Researcher: The starting design is a 64-residue minibinder against an adenylate cyclase from Methanosarcinaceae.

Target sequence: MLEVEVKSRIDLSHAREVLDRLDAKFLETEEHFDVYYNAPHRNFAETDEALRIRSVNDRQVLTYKGKKLDEVTKSREEIQTHVEAEAMIQILERLGFKETARVQKLRDVFKIGDITLCLDEVDSLGQFIEFEIISDADMEESKKRIFAMMENFGLKPEDSIRKSYLELVME

Binder sequence: MPTPGQELDRLHRAYMALRRQPRPSRRELEEARAAYQAISEILRARSGGSAEGDLVEYRARRFR

In silico complex, binder last:
Amino acid sequence: MLEVEVKSRIDLSHAREVLDRLDAKFLETEEHFDVYYNAPHRNFAETDEALRIRSVNDRQVLTYKGKKLDEVTKSREEIQTHVEAEAMIQILERLGFKETARVQKLRDVFKIGDITLCLDEVDSLGQFIEFEIISDADMEESKKRIFAMMENFGLKPEDSIRKSYLELVME
Amino acid sequence: MPTPGQELDRLHRAYMALRRQPRPSRRELEEARAAYQAISEILRARSGGSAEGDLVEYRARRFR
């Protein structure tokens, strides 16, 4: 299974109108409170890695993200596990990890077929849409399907943002 | 008349605005969260039973 993901800026009122016309399935609203860390032994901005503790509704998750795997999409290796955030924060701090950024957002999750669409209102950064496919198809087929979906929103491949929210906040 | 999607958009904006205040009222935050959650539940219910299966799969992928 291959995960392909694309992000773009968009007005969310417009995006919701398009999703209504497409009869998209609404899955849930997620409230994300993310705290990112840098390691004492390497600089994640230089290695293109990320380490994050995310509180999402009533769950807390530690996530490692590896470097980007594709020149156009923001596809990455992700390793995640459930944690108790207070304890994990103390562990990371004792090991010399330092908080580098916080990202807060409200996310609505929709699905059309096997495409997941997320409408994000990101504190201090604004509004975004993310498209995601997980399938057995190769990366180029998945990218074509995402780009075709993007057309319904008035978006072109050139509107793709390869930077993560962490990278955007750090600019 | 606003659609449920339009109403959810309005309620999300209201909630985020309250959260950004220096000392937001706990009661007001709880009311605003409850308001958008109620609309989210309506939207989920209208999406049908297959949406519940898709939500389970989505969550499982994100929290393995």

How does it sit?

Modeller: All structures and binding outcomes here come from computation, not measurement. Three binder helices lie mostly against the target's strands. The first two cover target Phe26, Thr29 and Leu106, with salt bridges to Glu31. The third runs past target Lys25 and Leu27 toward Val56, Arg59 and Glu132. Each mutant is compared with the incumbent, the best design so far.

Researcher: Would a mutant with R19D, Y36H and D54F bind better or worse?

Modeller: Far worse, by prediction. Binder Arg19 and Asp54 originally pair with target Glu31 and Lys25, while Tyr36 rests against target Thr29 and Leu106. Losing both charge pairs could hurt, but the mutant has no reliable pose, so its contacts and each edit's share are unknown.

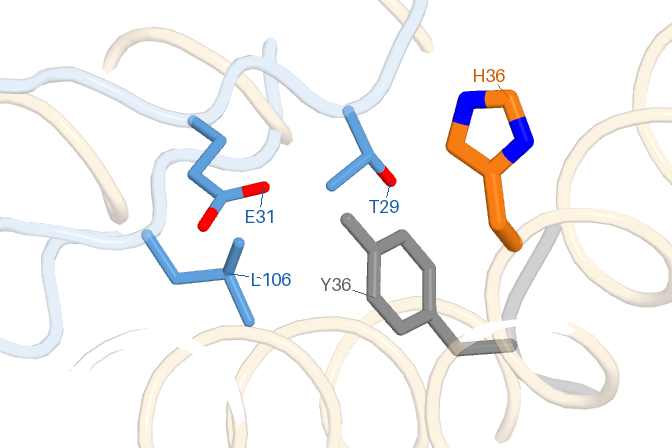
Y36H, overlaid on the earlier pose near target Thr29, Glu31 and Leu106, with the old side chain gray, the new orange and target residues blue. The close-ups each come from a single predicted structure, whose polar contacts are dashed; the discussion ignores those that don't recur across predictions.

Researcher: Assume R19Q alone. Is binding predicted to drop?

Modeller: No, it is predicted to stay level. Glutamine gives up this first-helix salt bridge and only grazes target Glu31, Phe33 and Gln104. The bridge seems dispensable, and the incumbent stays.

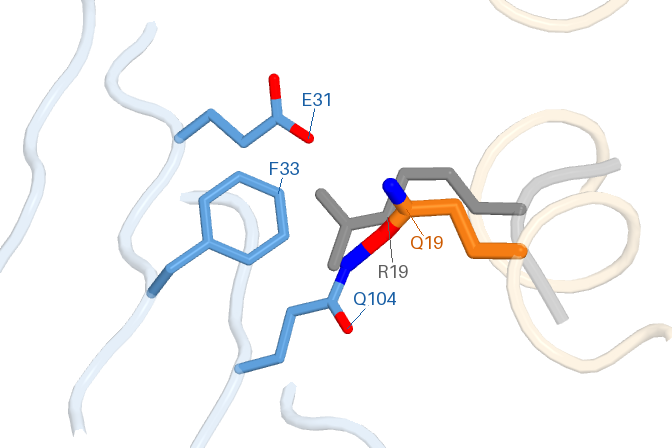
R19Q near target Glu31, Phe33 and Gln104.

Researcher: Are G5A, R13A and S47D together a gain, a loss or neutral?

Modeller: A predicted loss. Binder position 5 remains peripheral, and Ala13 loses arginine's hydrogen bond to target Ser13. In the second helix, Asp47 still touches target Lys25 but lacks serine's hydrogen bond to the Phe26 backbone. Either missing bond could matter.

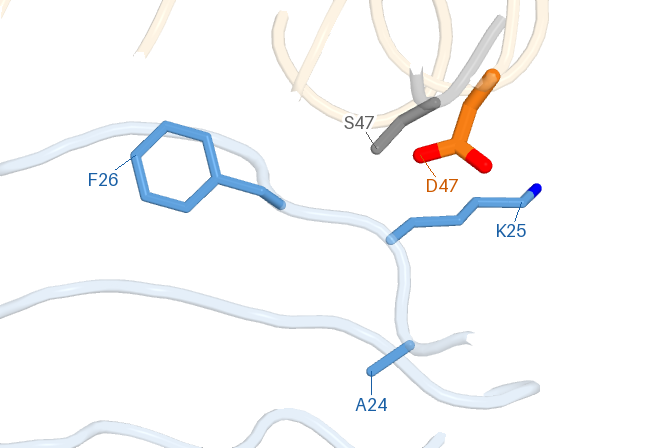
S47D near target Ala24, Lys25 and Phe26.

Researcher: What does Y36F do to binding?

Modeller: Positive, as modelled, making this the incumbent. The second-helix ring meets target Thr29 and Leu106 with or without its hydroxyl, so those contacts don't explain the gain. The helix may settle differently: binder Leu43 now reaches target Asp108 and Phe110, and binder Arg46 pairs with target Asp20.

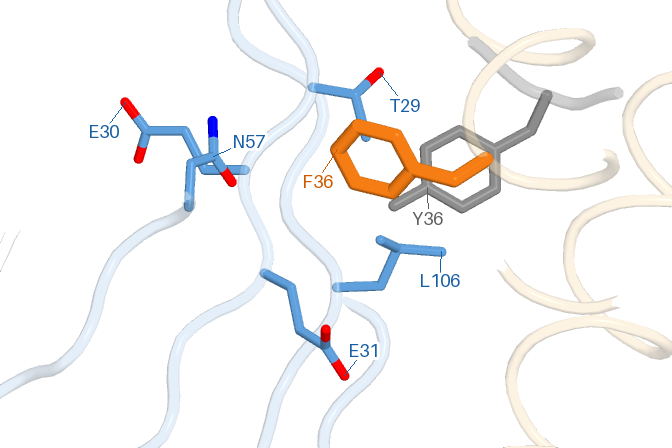
Y36F near target Thr29, Glu31 and Leu106.

Researcher: Could S47L cost the binder some grip?

Modeller: Yes, the predicted grip loosens sharply. Leucine still touches target Phe26 but cannot hydrogen-bond to its backbone. Aspartate lost that bond too, suggesting this spot suits a small hydrogen-bond donor.

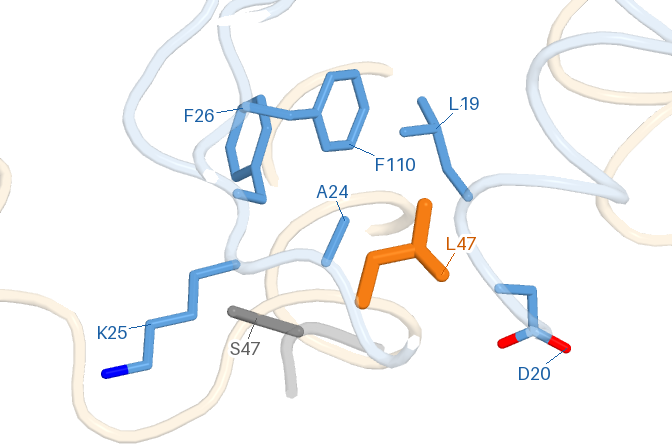
S47L near target Ala24, Lys25 and Phe26.

Researcher: Is a mutant with G48E, L55H and F63Y better or worse?

Modeller: Worse; computed binding drops. Binder loop residue Gly48 has a backbone hydrogen bond to target Ala24, which Glu48 loses. In the third helix, His55 trades leucine's contact with target Glu28 for a bond to the Leu27 backbone, and Tyr63 adds one to target Glu30. The blame cannot be divided.

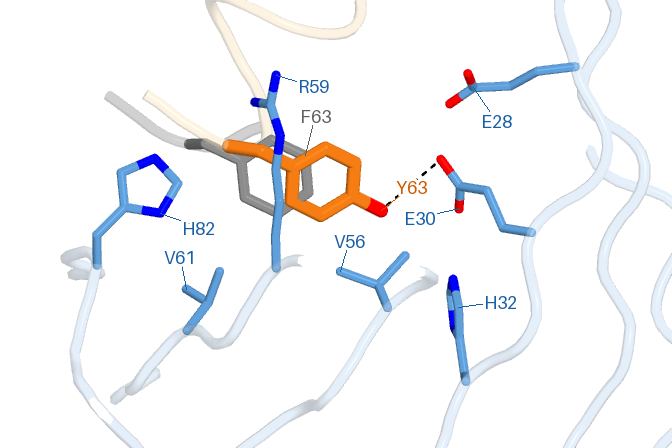
F63Y near target Glu30, Val56, Arg59 and His82.

Researcher: Suppose we introduce H12M. Does predicted binding fall?

Modeller: Yes, steeply. In the first helix, histidine leans on target Leu106 and hydrogen-bonds to Asp108. Methionine touches both but loses the bond, probably leaving the carboxylate short of a polar partner.

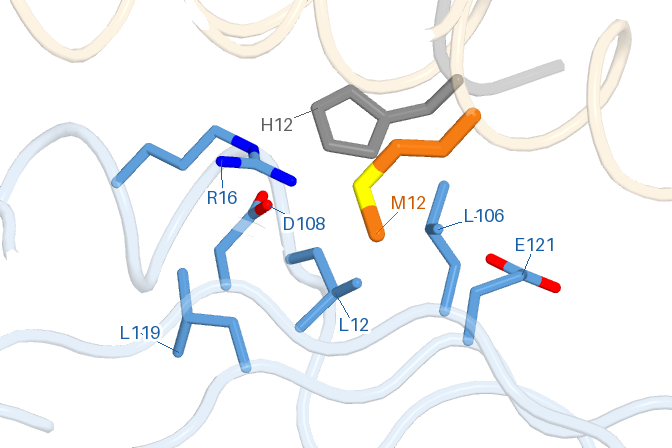
H12M near target Arg16, Leu106 and Asp108.

Researcher: How would you label L43Q: gain, loss or neutral?

Modeller: A large predicted loss. Binder Leu43 nestles against target Phe26, Asp108 and Phe110. Glutamine gains a hydrogen bond to Asp108 but leaves Phe110. An amide is apparently a poor substitute for a hydrophobic side chain beside these rings.

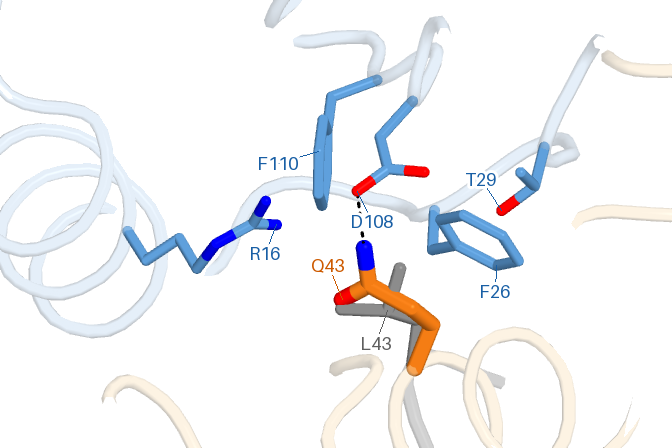
L43Q near target Phe26, Asp108 and Phe110.

Researcher: What is the effect of R59E?

Modeller: Negative, in the prediction. Binder Arg59, in the third helix, pairs with target Glu28 but sits near the target's own Arg59. Glutamate reverses this, pairing with the arginine and facing Glu28. Either charge meets some repulsion, and the contacts don't show why the acid fares worse.

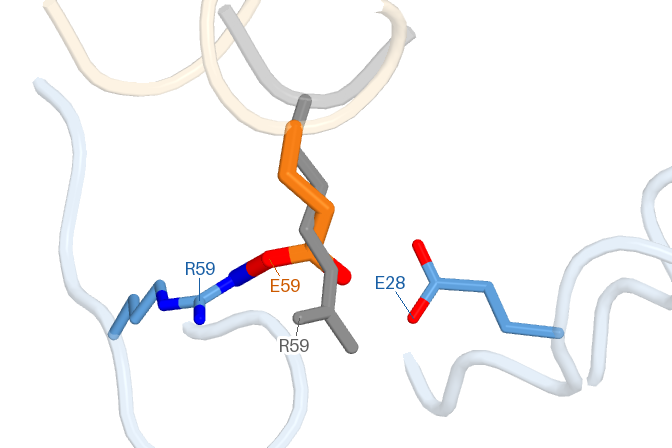
R59E near target Glu28 and Arg59.

Researcher: Could I39R weaken the hold?

Modeller: No, the modelled hold stays about as before. This second-helix isoleucine only brushes target Thr29, Leu106 and Asp108, and arginine finds no lasting partner. There is seemingly little to lose, and the edit is not kept.

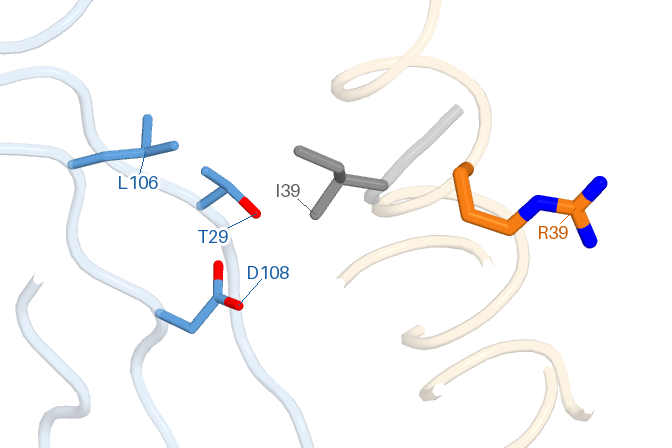
I39R near target Thr29, Leu106 and Asp108.

Researcher: If I order G49E, should I expect better or worse binding?

Modeller: Neither; expect about the same. Binder Gly49, starting the third helix, scarcely reaches target Lys25, and glutamate forms no stable contact. The incumbent stands.

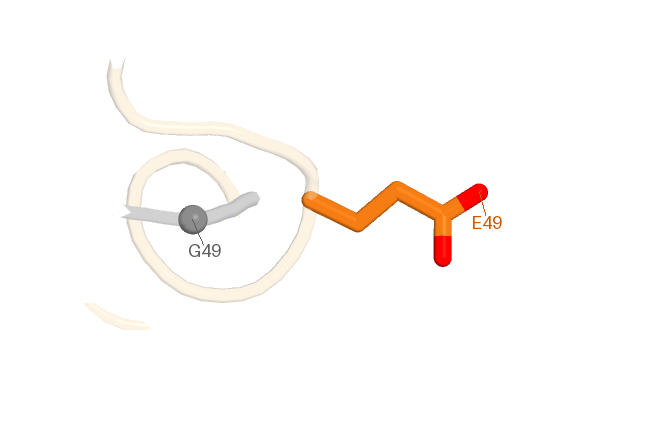
G49E, with the old binder overlaid on the new pose and no target residue close enough to draw.

Researcher: Assume R62K. Is a drop predicted?

Modeller: No, binding is predicted to rise, and this becomes the incumbent. Near the binder's end, lysine keeps arginine's salt bridge to target Glu132 and its backbone bond to Gln80. It adds a bridge to target Glu3 and no longer crowds Arg107, which plausibly makes it the better fit for these charges.

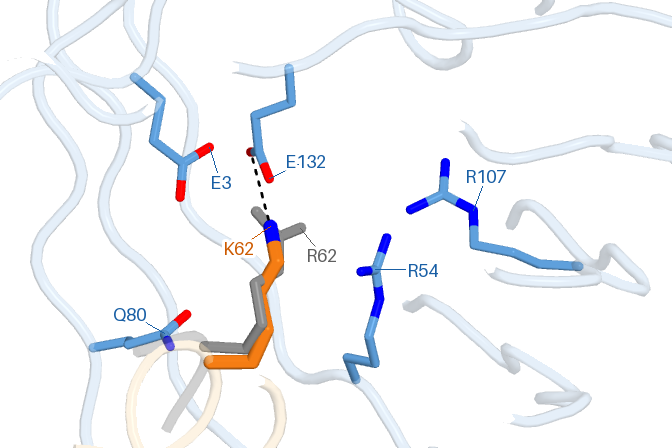
R62K near target Glu3, Gln80, Arg107 and Glu132.

Researcher: Gain, loss or neutral for H12K?

Modeller: A computed loss. Lysine keeps the contact with target Leu106 and forms a salt bridge to Asp108. However, histidine also hydrogen-bonds to target Arg16 in this incumbent, and lysine puts a like charge there instead, which may outweigh the bridge.

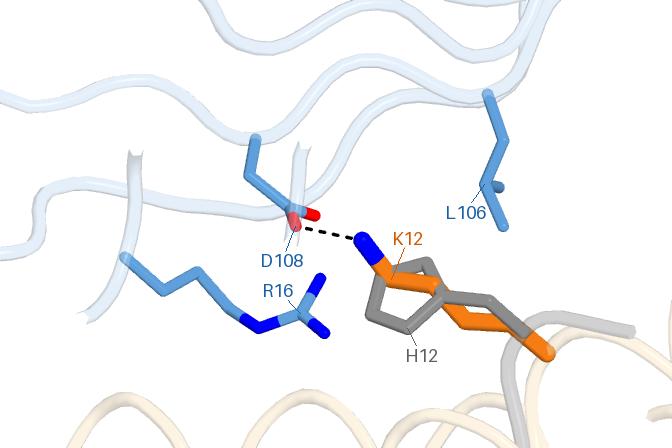
H12K near target Arg16, Leu106 and Asp108.

Researcher: And the effect of S50D?

Modeller: Neutral, by prediction. In this incumbent the third-helix serine only skims target Lys25, and aspartate does likewise without forming a salt bridge. It is not carried forward.

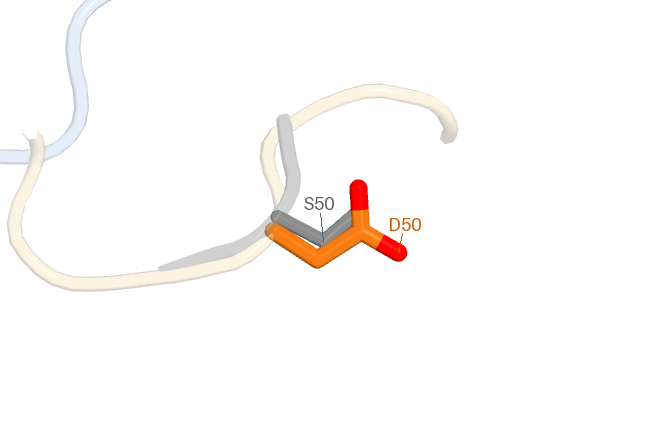
S50D, with no target residue close enough to draw.

Researcher: Could H12K, R59Q and F63Y together loosen the grip?

Modeller: No, the predicted grip tightens, and all three enter the incumbent. Binder Lys12 again pairs with target Asp108 while facing Arg16. Binder Gln59 hydrogen-bonds to target Glu28 and lies against target Arg59 without repulsion. Binder Tyr63 keeps phenylalanine's contact with target Val56 and adds a hydrogen bond to Glu30. Since H12K alone is a predicted loss, the benefit may come from the other two or from the combination, but neither is isolated.

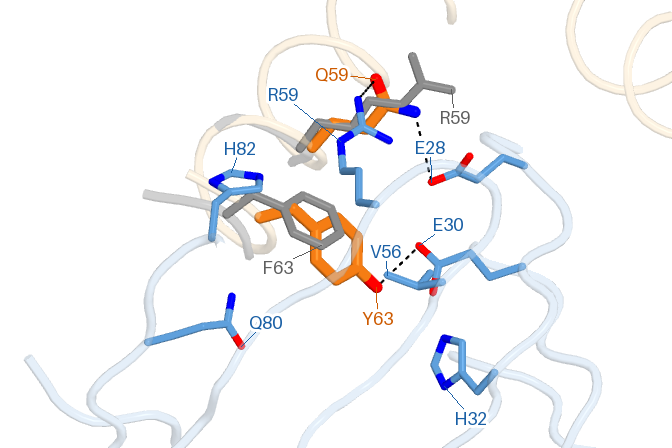
F63Y and R59Q near target Glu28, Glu30, Val56 and Arg59.

Researcher: Does a mutant with D54N, Y63L and R64A bind better or worse?

Modeller: Worse; modelled binding declines. Binder Asn54 loses aspartate's salt bridge to target Lys25. Leu63 touches target Arg59 and Val61 but loses tyrosine's bonds to Glu30 and His82, and Ala64 also lets go of target His82. Any of these polar losses could contribute.

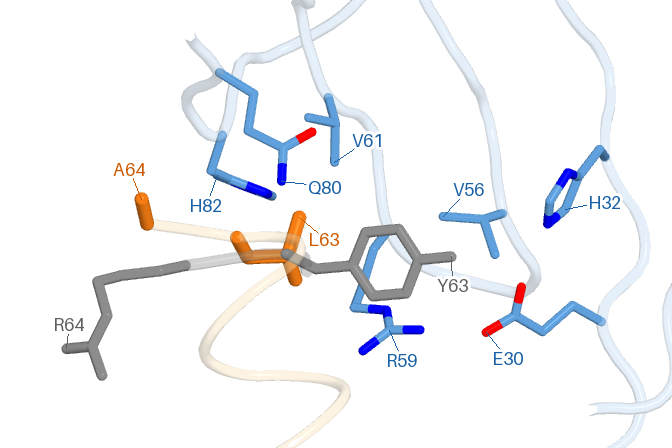
Y63L and R64A near target Glu30, Val61 and His82.

Researcher: With R33E, is binding expected to fall?

Modeller: Yes, it is expected to fall. This second-helix arginine pairs with target Glu31, whereas glutamate makes no lasting contact. An acid presumably has little to offer that acidic neighbour.

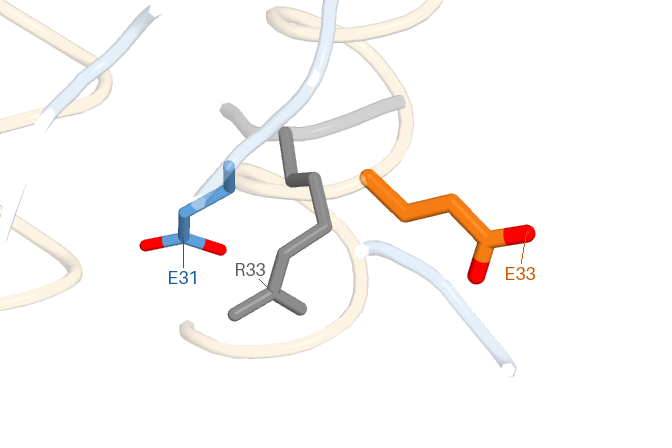
R33E near target Glu31.

Researcher: How do you label S40N, R44I and K62H together?

Modeller: A large computed loss. In the second helix, Asn40 loses serine's hydrogen bond to target Thr29, and Ile44 swaps arginine's bond to the target Leu27 backbone for contact with Phe26. Binder His62 hydrogen-bonds to target Glu132 but lacks both of lysine's salt bridges. No single edit can be blamed.

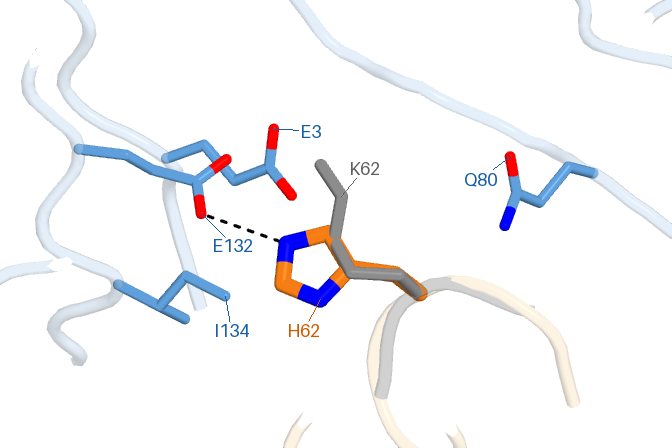
K62H near target Glu3, Gln80 and Glu132.

Researcher: What effect does R64Y have?

Modeller: Strongly negative, as predicted. The binder's terminal arginine hydrogen-bonds through its backbone to target His82, while tyrosine merely rests against that residue. The ring may shift the tail, though the contacts hardly explain so large a drop.

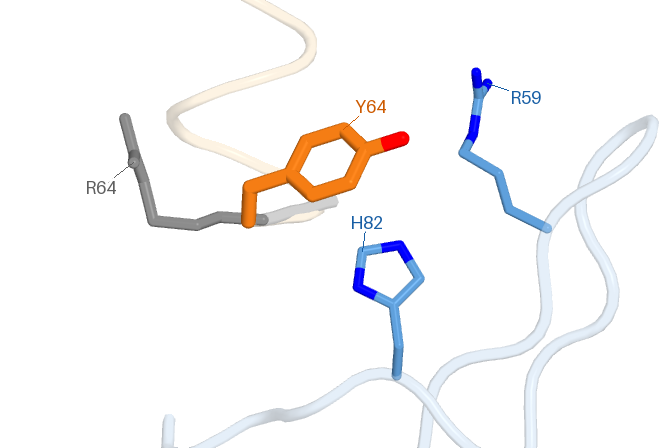
R64Y near target Arg59 and His82.

Researcher: Which design comes out best overall?

Modeller: The one carrying H12K, Y36F, R59Q, R62K and F63Y. Its modelled interface is confident, and it is predicted to bind far better than the start.

Final sequence: MPTPGQELDRLKRAYMALRRQPRPSRRELEEARAAFQAISEILRARSGGSAEGDLVEYQARKYR

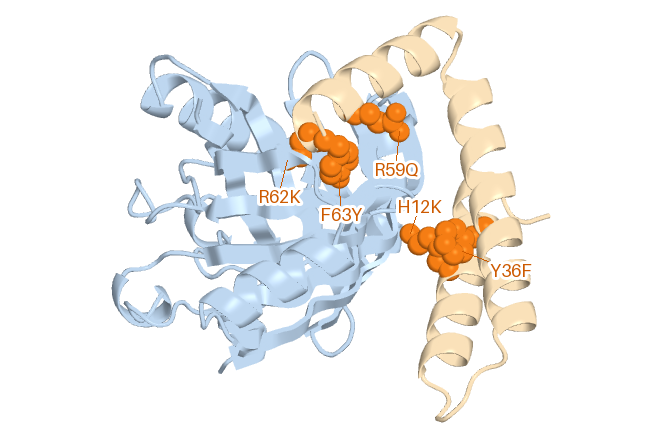
The final complex, with the target pale blue, the binder pale orange and side chains changed from the start as orange spheres.

Researcher: So what does this target want from a binder?

Modeller: The predictions favor hydrophobic side chains at the centre: binder Phe36 against target Thr29 and Leu106, and binder Leu43 against target Phe26. Around them, they favor a small donor, binder Ser47, for the target Phe26 backbone, and a polar partner at binder position 12 for target Asp108. Histidine does better there in the single edits, although the best design carries lysine. Binder Arg33 suits target Glu31, and binder Lys62 suits target Glu3 and Glu132. Binder Gln59 and Tyr63, bonding to target Glu28 and Glu30, have support only in combination.

On the binder, the predictions argue against methionine at 12, glutamine at 43, leucine at 47, glutamate at 33 or 59, and tyrosine in place of Arg64. Positions 19, 39, 49 and 50 tolerate the single edits tried, with no predicted gain.